# A nanobody for geranylgeranyl transferase type-2 subunit beta

The target is the beta subunit of geranylgeranyl transferase type-2, from Endopterygota.

Target sequence: MTLSLIQRLDAINVTKAVDFVLTCMNFDGGFGSRPGSESHAGLIYCCVGTLSICKRMDALHADELAWWLCERQLPSGGLNGRPEKLPDLCYSWWVMSSLSMLNRIHWVDKNNLEQFILASQDAETGGFSDRPGNITDPFHTLFGLAGLSLLGNTSIKRVNPTYCMPQETIDRLKLEPQILHI

Starting nanobody, with residues numbered sequentially along the chain as shown: QVQLQESGGGLVQAGGSLRLSCTVSGRIFSRDSSGWFRQAAGKGREFVAAMRLSDDRTYHTDSVKGRFTISKDSAKNTMYLQMNSLKPEDTAVYYCAHLSTYRYGGGGVETLNWGQGTQVTVSS

Co-folded model of the target and the binder:
């Protein structure tokens, strides 16, 4: 990501980086921390983001991965990072940014997720927490706002799903991360 | 652990209907999901529809939304795909898929199981 932002991808072996990422792919189409590790939404974002930057999104099993990611949405509207875990607001970024790069963000119930994100905002401080009623922090505040941007909230500048930066900044730098088309 | 048997495929004219069935045997948990993929000749396997068994939430690809309906019969451990207003581009091998959730300690793992497929052919 950093080398892509300064336009120095030529400084590294992109082919070997892609090959390593693909060794972390599981049969569910997701990614773990190393070969044989279980799929996790945070690592999926890192791996999908790498493939997006390196123009190798063709290597994904996009529909299988999108199905796995959509299964992270719980009845509360919130998302978990892997099966049987509690919801955490940060996955409003990591799951949704991955789905956005796959062009399958509409497979998630956007209204239910938005309600979960907004319920995680403290009315007095304005900060966001991991789930409604908990203590706010800057980590969840960033990913709450970034998640709302991906859901189309017009009060927030549009965020690029690969770089987690304003889309206008990515456009000005002429960075073209690969996004799948359906 | 889980075995899938599809049925109901065949030849149908454009505009017609078919109902696919998928009987799931083995250990089935309420946290599991079942769905359908299809593969046309010379193409990759693509998602069609799925249902989460715990809350009956459904997912459909855009090309089938409004035409295909996924349902279940929990007493028979059977998932159905009702396909209406069929088009020649719906011609494919349809695979039942089952996403099994396995619990361990403080978490879980999901595994994807496939059926053998059933041919659907839509003539013009």
């Amino acid at each position: 990501m950093t080398l892509s932002l300064i336009q120095r991808l030529d400084a590294i072996n992109v082919t070997k980086a892609v090959d390593f990422v693909l060794t972390c792919m599981n049969f569910d189409g997701g990614f773990g921390s190393r070969p044989g590790s279980e799929s996790h939404a945070g690592l999926i974002y890192c791996c999908v983001g790498t493939l997006s930057i390196c123009k190798r999104m063709d290597a994904l099993h996009a529909d299988e991965l999108a199905w796995w990611l959509c299964e992270r949405q719980l009845p509360s509207g919130g998302l978990n990072g892997r099966p049987e875990k509690l919801p955490d607001l940060c996955y409003s970024w990591w799951v949704m940014s991955s789905l956005s790069m796959l062009n399958r963000i509409h497979w998630v119930d956007k209204n239910n997720l938005e309600q979960f994100i907004l319920a995680s905002q403290d009315a007095e401080t304005g900060g966001f927490s991991d789930r409604p009623g908990n203590i706010t922090d800057p980590f969840h505040t960033l990913f709450g706002l970034a998640g709302l941007s991906l859901l189309g909230n017009t009060s927030i500048k549009r965020v690029n799903p690969t770089y987690c930066m304003p889309q206008e900044t990515i456009d000005r730098l002429k960075l073209e991360p690969q996004i799948l088309h359906i | 652990q889980v075995q899938l048997q599809e049925s109901g495929g065949g030849l149908v004219q454009a505009g017609g209907s078919l109902r696919l069935s998928c009987t799931v045997s083995g250990r089935i948990f309420s946290r599991d999901s079942s769905g359908w993929f299809r593969q046309a000749a010379g193409k990759g396997r693509e998602f069609v529809a799925a249902m989460r068994l715990s809350d009956d939430r459904t997912y459909h690809t855009d090309s089938v939304k409004g035409r295909f309906t996924i349902s279940k019969d929990s007493a028979k451990n059977t998932m159905y795909l009702q396909m209406n207003s069929l088009k020649p581009e719906d011609t494919a091998v349809y695979y039942c898929a089952h996403l099994s959730t396995y619990r361990y300690g403080g978490g879980g793992v999901e595994t994807l199981n496939w059926g053998q497929g059933t041919q659907v052919t839509v003539s013009s």

Every structure and every verdict here is computed, not measured: each call on binding is a prediction drawn from a modelled interface.

## S34L

How does S34L, a change in CDR1 from a small polar side chain to a larger greasy one, alter the interaction between nanobody and target? The interaction is predicted to be diminished, so the starting design remains the current lead. S34 makes only marginal contact with the target's W67, and L34 does no more. The extra bulk buys no new contact, and the contacts do not explain the loss.

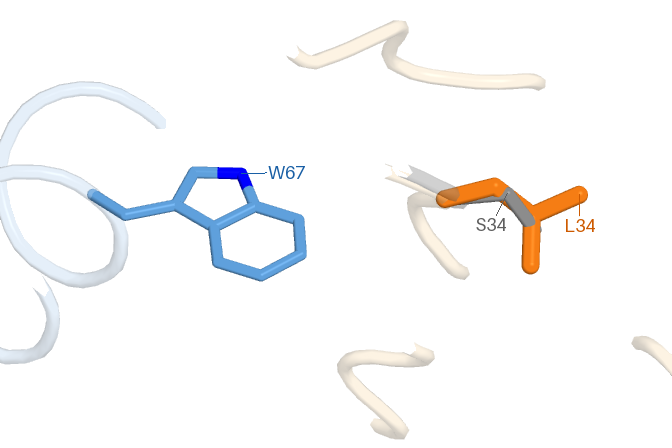
Close-up of S34L beside the target's W67, with the old side chain in gray, the new one in orange and the target in blue. Here and below, any dashes link polar atoms that lie close in one sampled model; the text goes by what most predictions agree on, which may be fewer bonds.

## G108D

Now go to CDR3, where a glycine sits close to the target's E38, P83 and E84. Is the G108D mutant a worse binder than the current lead? Yes, it is predicted to bind far worse, and it is set aside. In the lead, the backbone of G108 hydrogen-bonds to the backbone of the target's P83. With D108, the model no longer places this residue with confidence. A likely reason is that an acidic side chain is poorly suited to a spot beside two target glutamates.

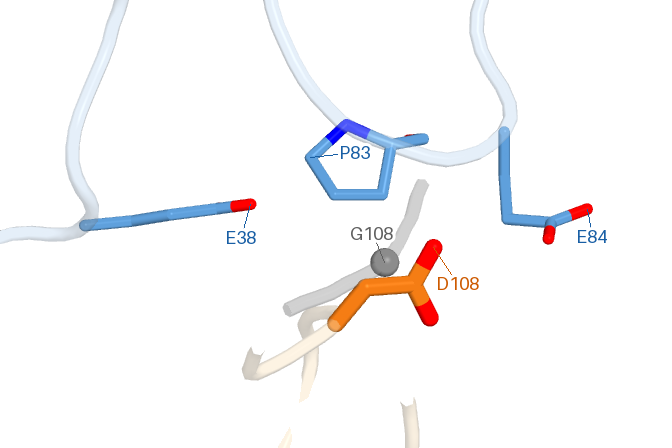
Close-up of G108D near the target's E38, P83 and E84.

## G108S/E110S

What if the same glycine becomes serine, while E110, two residues along in CDR3, becomes serine too? Better, worse or a tie? A tie, by prediction, and the lead stays as it was.

The contacts are reshuffled. G108 gives up its backbone bond to P83, while S108 hydrogen-bonds to the target's E38 through both backbone and side chain. E110 had a salt bridge with the target's R72 and packing on P83, but also sat near the like-charged E71. S110 has none of these; it packs on the target's D28 and hydrogen-bonds to W68. Elsewhere, the binder's L99 loses its contact with E71, and T101 moves from E84 to P83. Perhaps the gains and losses roughly cancel, but the paired changes cannot be judged separately.

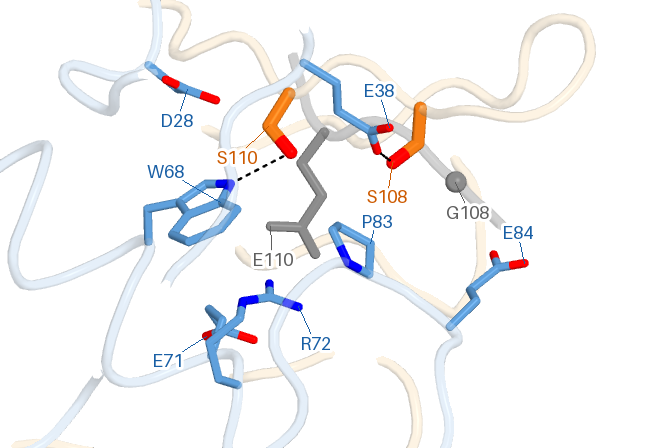
Close-up of G108S and E110S, with the target's D28, E38, W68, E71, R72, P83 and E84.

## L99R

Position 99, also in CDR3, holds a leucine in the current lead. Is L99R a help, a hindrance or neither for binding the target? A help, by prediction, and this mutant becomes the current lead.

L99 packs on the target's W67 and E71. R99 keeps the packing on W67, though its contact with E71 is no longer listed. Nearby, the binder's E110 now has its like-charge neighbor in D28 instead of E71. The gain may come from placing a positive charge in a neighborhood that includes the target's E64 and E71, although no salt bridge from R99 appears in this model.

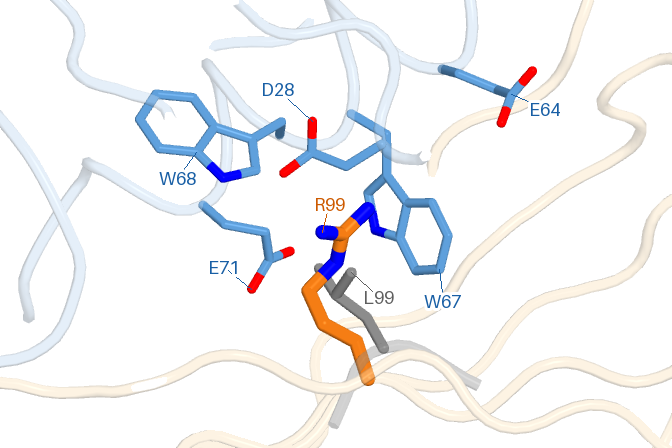
Close-up of L99R, with the target's D28, E64, W67, W68 and E71.

## G108K

If an acid is one way to fill position 108, a base is another. Is there any binding benefit from G108K? None is predicted; it is a liability, and the L99R design stays in front.

G108 only lightly touches E38, P83 and E84 in this lead's model, whereas the side chain of K108 hydrogen-bonds to the backbone of P83. The backbone of F47 also gains a bond to the target's D63, the side chain of R52 one to the backbone of E71, and Y59 packs on E71. Against that, Y59 leaves W107, T61 loses its hydrogen bond to D63, and T101 no longer packs on E84. A long side chain may simply fit poorly where glycine has none, even with acids nearby to attract it.

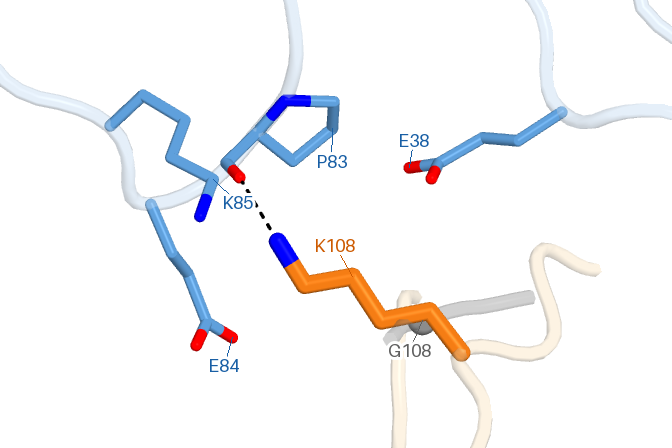
Close-up of G108K, with the old binder laid onto the new pose, near the target's E38, P83, E84 and K85.

## R99F/E110I

Suppose two charged CDR3 residues both become hydrophobic: R99F and E110I together. How does that alter the interaction? It is predicted to be greatly diminished, and the lead does not change.

Before the change, R99 packs on the target's W67. E110 hydrogen-bonds to W68 and packs on P83, despite lying near the like-charged D28. Afterwards, neither F99 nor I110 has a position the model can trust. Losing two charged side chains at a largely polar edge is a plausible cause, but this mutant cannot say which change does the damage.

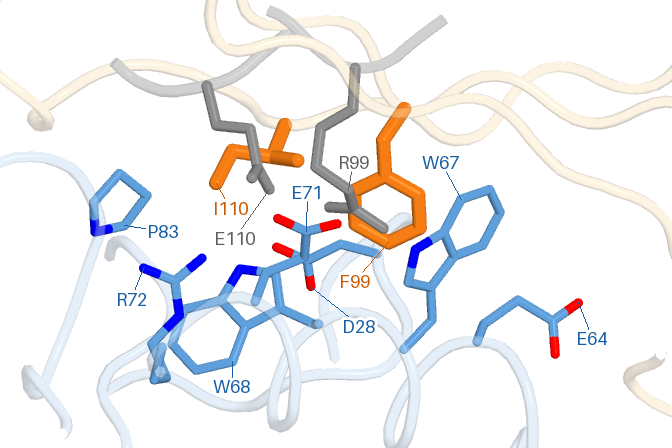
Close-up of R99F and E110I, with the target's D28, E64, W67, W68, E71, R72 and P83.

## R52N

In CDR2, R52 reaches the target with a long, charged side chain. Does the shorter, neutral asparagine of R52N make a worse binder than the current lead? No, it is predicted to bind about the same, and it is not carried forward.

R52 hydrogen-bonds to the backbone of the target's C70 and Q73 and packs on E71. N52 drops both backbone bonds but hydrogen-bonds to E71 and still packs there. The binder's R103 also loses its packing on E84. Both side chains are polar, which may be why either is tolerated.

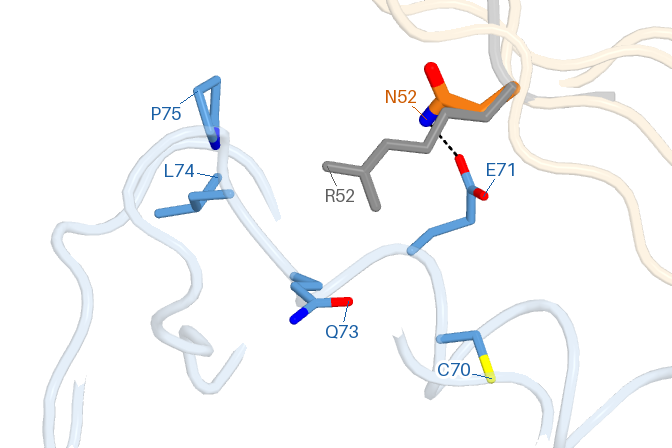
Close-up of R52N, with the target's C70, E71, Q73, L74 and P75.

## R57Y

Further along CDR2, R57 has a single listed hydrogen bond, to the target's Q73. Would you tag R57Y better, worse or a tie? Better, by prediction, and it becomes the current lead on top of L99R.

The tyrosine turns to another part of the target. Y57 hydrogen-bonds to the backbone of W107, V108 and D109, and packs on V108 and D109. Around it, the backbones of F47 and H60 gain bonds to D63 and W107, and D62 gains one to H106. R52 loses its bond to the backbone of Q73, and T61 its bond to D63. Tyrosine can pack and hydrogen-bond at once, which probably suits this loop.

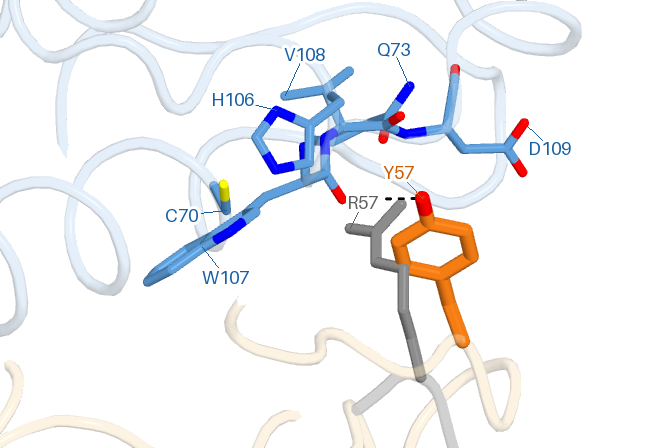
Close-up of R57Y, with the target's C70, Q73, H106, W107, V108 and D109.

## G108M

Back to the CDR3 glycine, this time with a long, uncharged side chain. Is G108M a help, a hindrance or neither? A hindrance, the model predicts, and the lead holds.

G108 again offers its backbone bond to the backbone of P83. M108 loses that and packs on E84 instead. R31 and S33 gain packing on E84 and W67, but R103 loses its salt bridge with E84, R99 its contact with E71, and T101 swaps E84 for P83. A greasy side chain against a charged glutamate is probably a poor trade.

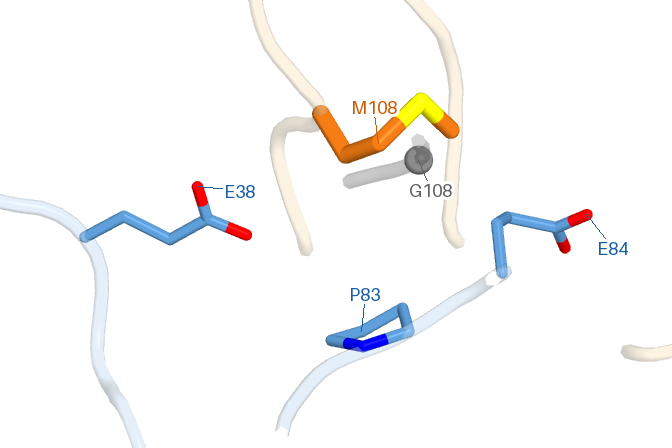
Close-up of G108M near the target's E38, P83 and E84.

## S33N

S33, in CDR1, hydrogen-bonds to the target's E71. Does the slightly larger, still polar asparagine of S33N bring any binding benefit? No benefit and no harm are predicted, so the lead stays. N33 keeps the bond to E71 and adds packing on it, while R52 gains packing on Q73. Keeping the original polar contact may matter more here than the small additions.

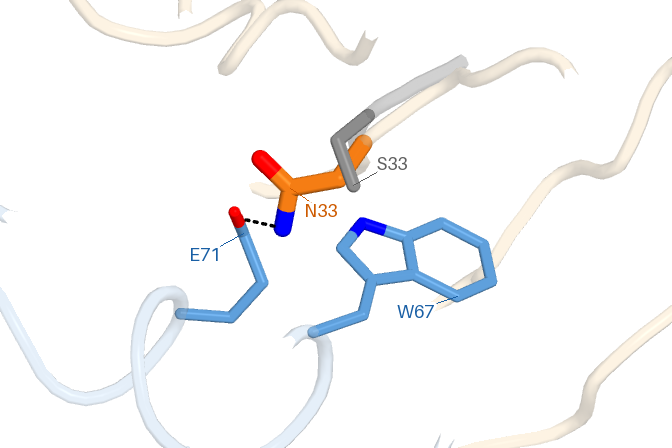
Close-up of S33N, with the target's W67 and E71.

## A50L

A50 is a small CDR2 residue packed on the target's W67. How does the bulkier A50L alter the interaction? It is predicted to be greatly diminished, and the lead is unchanged.

L50 packs on W107 rather than W67. F47 loses its own packing on W67, F37 trades E64 for D63, and Y57 loses its bond to the backbone of W107. S33 does gain a hydrogen bond and packing at W67. The likeliest reading is that leucine is too large for this spot and disturbs its neighbors.

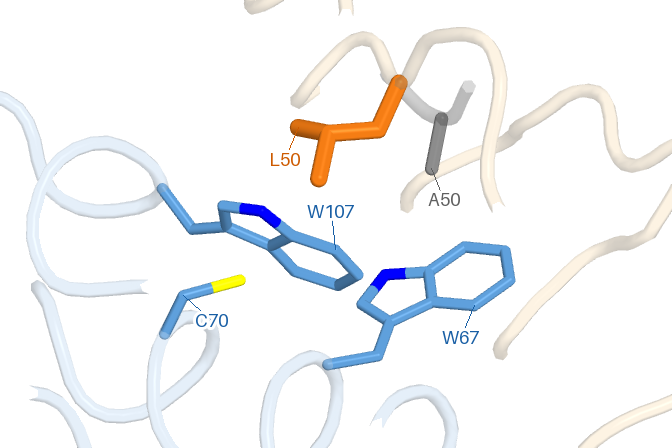
Close-up of A50L, with the target's W67, C70 and W107.

## Y59T

Y59, in CDR2, packs on the target's W67, C70 and W107 and hydrogen-bonds to E71. Is the Y59T mutant a worse binder than the current lead? Yes, it is predicted to bind worse, and it goes no further.

T59 retains only the packing on C70, and the whole pose shifts. Y57 loses its bonds to the backbone of W107 and V108, R52 trades the backbone of C70 for that of E71, and R31 and S33 gain packing on E84 and W67. Threonine has no aromatic ring to set against the two tryptophans, which probably accounts for much of the loss.

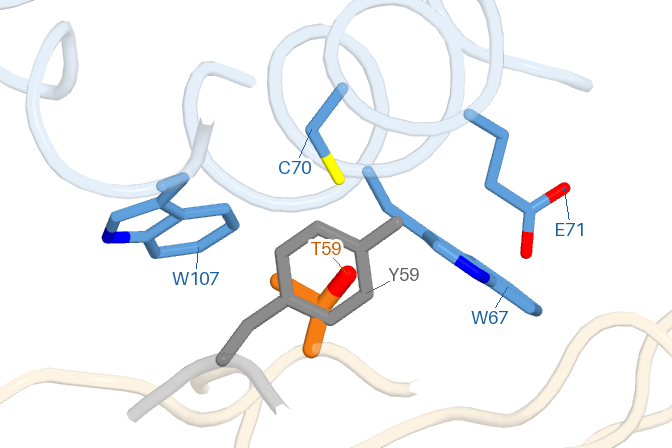
Close-up of Y59T, with the target's W67, C70, E71 and W107.

## D55L

At the tip of CDR2, D55 only brushes the target's P75. With leucine there instead, is D55L better, worse or a tie? Worse, by prediction, so the lead stands.

Yet L55 does pack on P75, and R52 gains a salt bridge with E71 and a bond to the backbone of Q73. The one listed loss is F47's packing on W67. These contacts do not explain the result, a useful reminder that more contact need not mean better predicted binding.

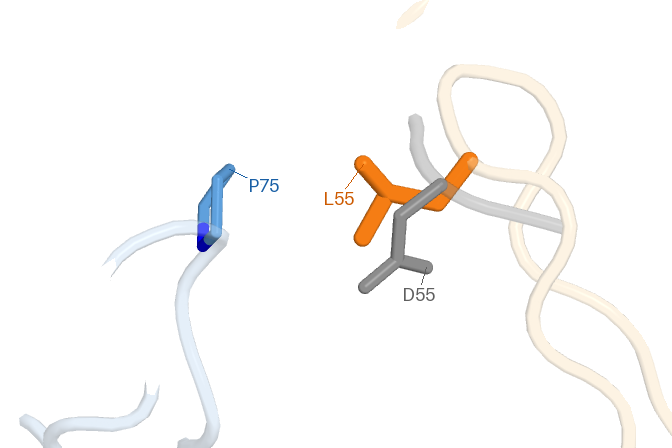
Close-up of D55L beside the target's P75.

## S33K

Position 33 again, now with a positive charge facing the target's E71. Is S33K a help, a hindrance or neither? A serious hindrance, by prediction, and it is dropped.

K33 packs on E71, but the serine's hydrogen bond is gone and the target's like-charged R72 is close by. R99 gains a salt bridge with E71. Meanwhile R103 loses its salt bridge with E84, R52 its bond to the backbone of C70, and H60 its backbone bond to W107. Repulsion from R72 may be part of the cost.

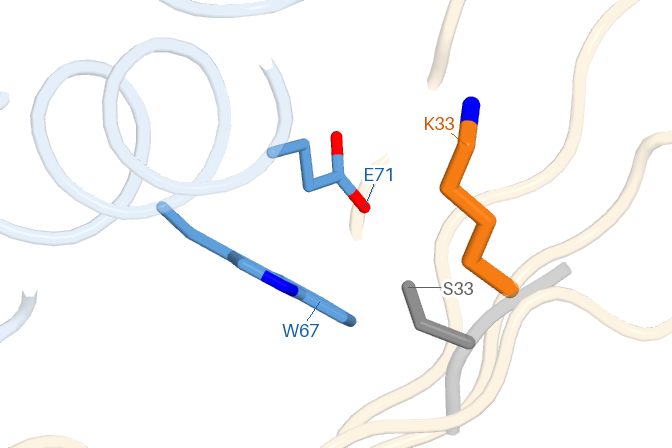
Close-up of S33K, with the target's W67 and E71.

## L53G/L112I

Last, two leucines change together: L53G in CDR2 and L112I in CDR3. Is there any binding benefit? Yes, a benefit is predicted, and the double mutant becomes the current lead.

Neither L53 nor G53 has a steady contact with the target. L112 packs on W67, and I112 does the same. The visible difference lies at R52, which gains packing on Q73 and hydrogen bonds to its side chain and backbone. Y59 loses its bond to E71, and H60 its backbone bond to W107. A more flexible glycine might help R52 settle, but the two changes are not separated, so neither earns the credit.

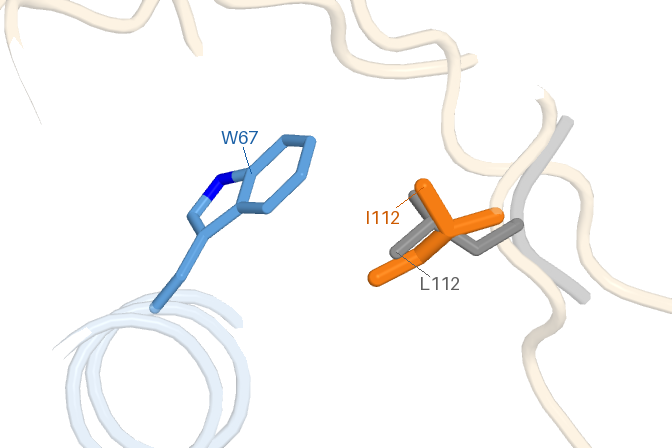
Close-up of L112I beside the target's W67.

The best design overall therefore carries L99R, R57Y, L53G and L112I, and is predicted to bind far better than the start.

Final design: QVQLQESGGGLVQAGGSLRLSCTVSGRIFSRDSSGWFRQAAGKGREFVAAMRGSDDYTYHTDSVKGRFTISKDSAKNTMYLQMNSLKPEDTAVYYCAHRSTYRYGGGGVETINWGQGTQVTVSS

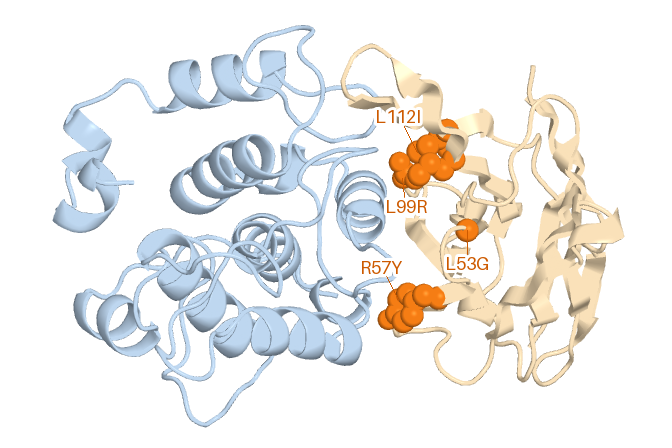
The whole final complex, with the target in pale blue, the binder in pale orange and the side chains that differ from the start as orange spheres.

## What this target wants from a binder

The predictions favor a binder that matches two kinds of surface. Around the target's W67 and W107, they favor aromatic and compact side chains: F37, F47 and Y59 pack there, and threonine at 59 does worse. Position 50 should stay small, since leucine is costly.

Around the target's acidic residues, they favor positive or polar groups, each in its place. R31 and R103 form salt bridges with E84 in the final model, though neither was varied. Arginine beats leucine at 99. At 33, serine and asparagine serve equally well beside E71, but lysine, near R72, does not. At 52, arginine and asparagine come out level.

At 57, tyrosine is favored over arginine, reaching the loop at W107 to D109. At 108, keep glycine: aspartate, lysine and methionine all do worse, and serine was tried only alongside E110S, for a tie. At 110, the glutamate's role is unresolved, because it changed only in company. The same doubt covers L53G and L112I.

Finally, avoid adding grease merely to gain contact. Leucine at 34 or 55 is predicted to weaken binding, even though at 55 it touches more of the target.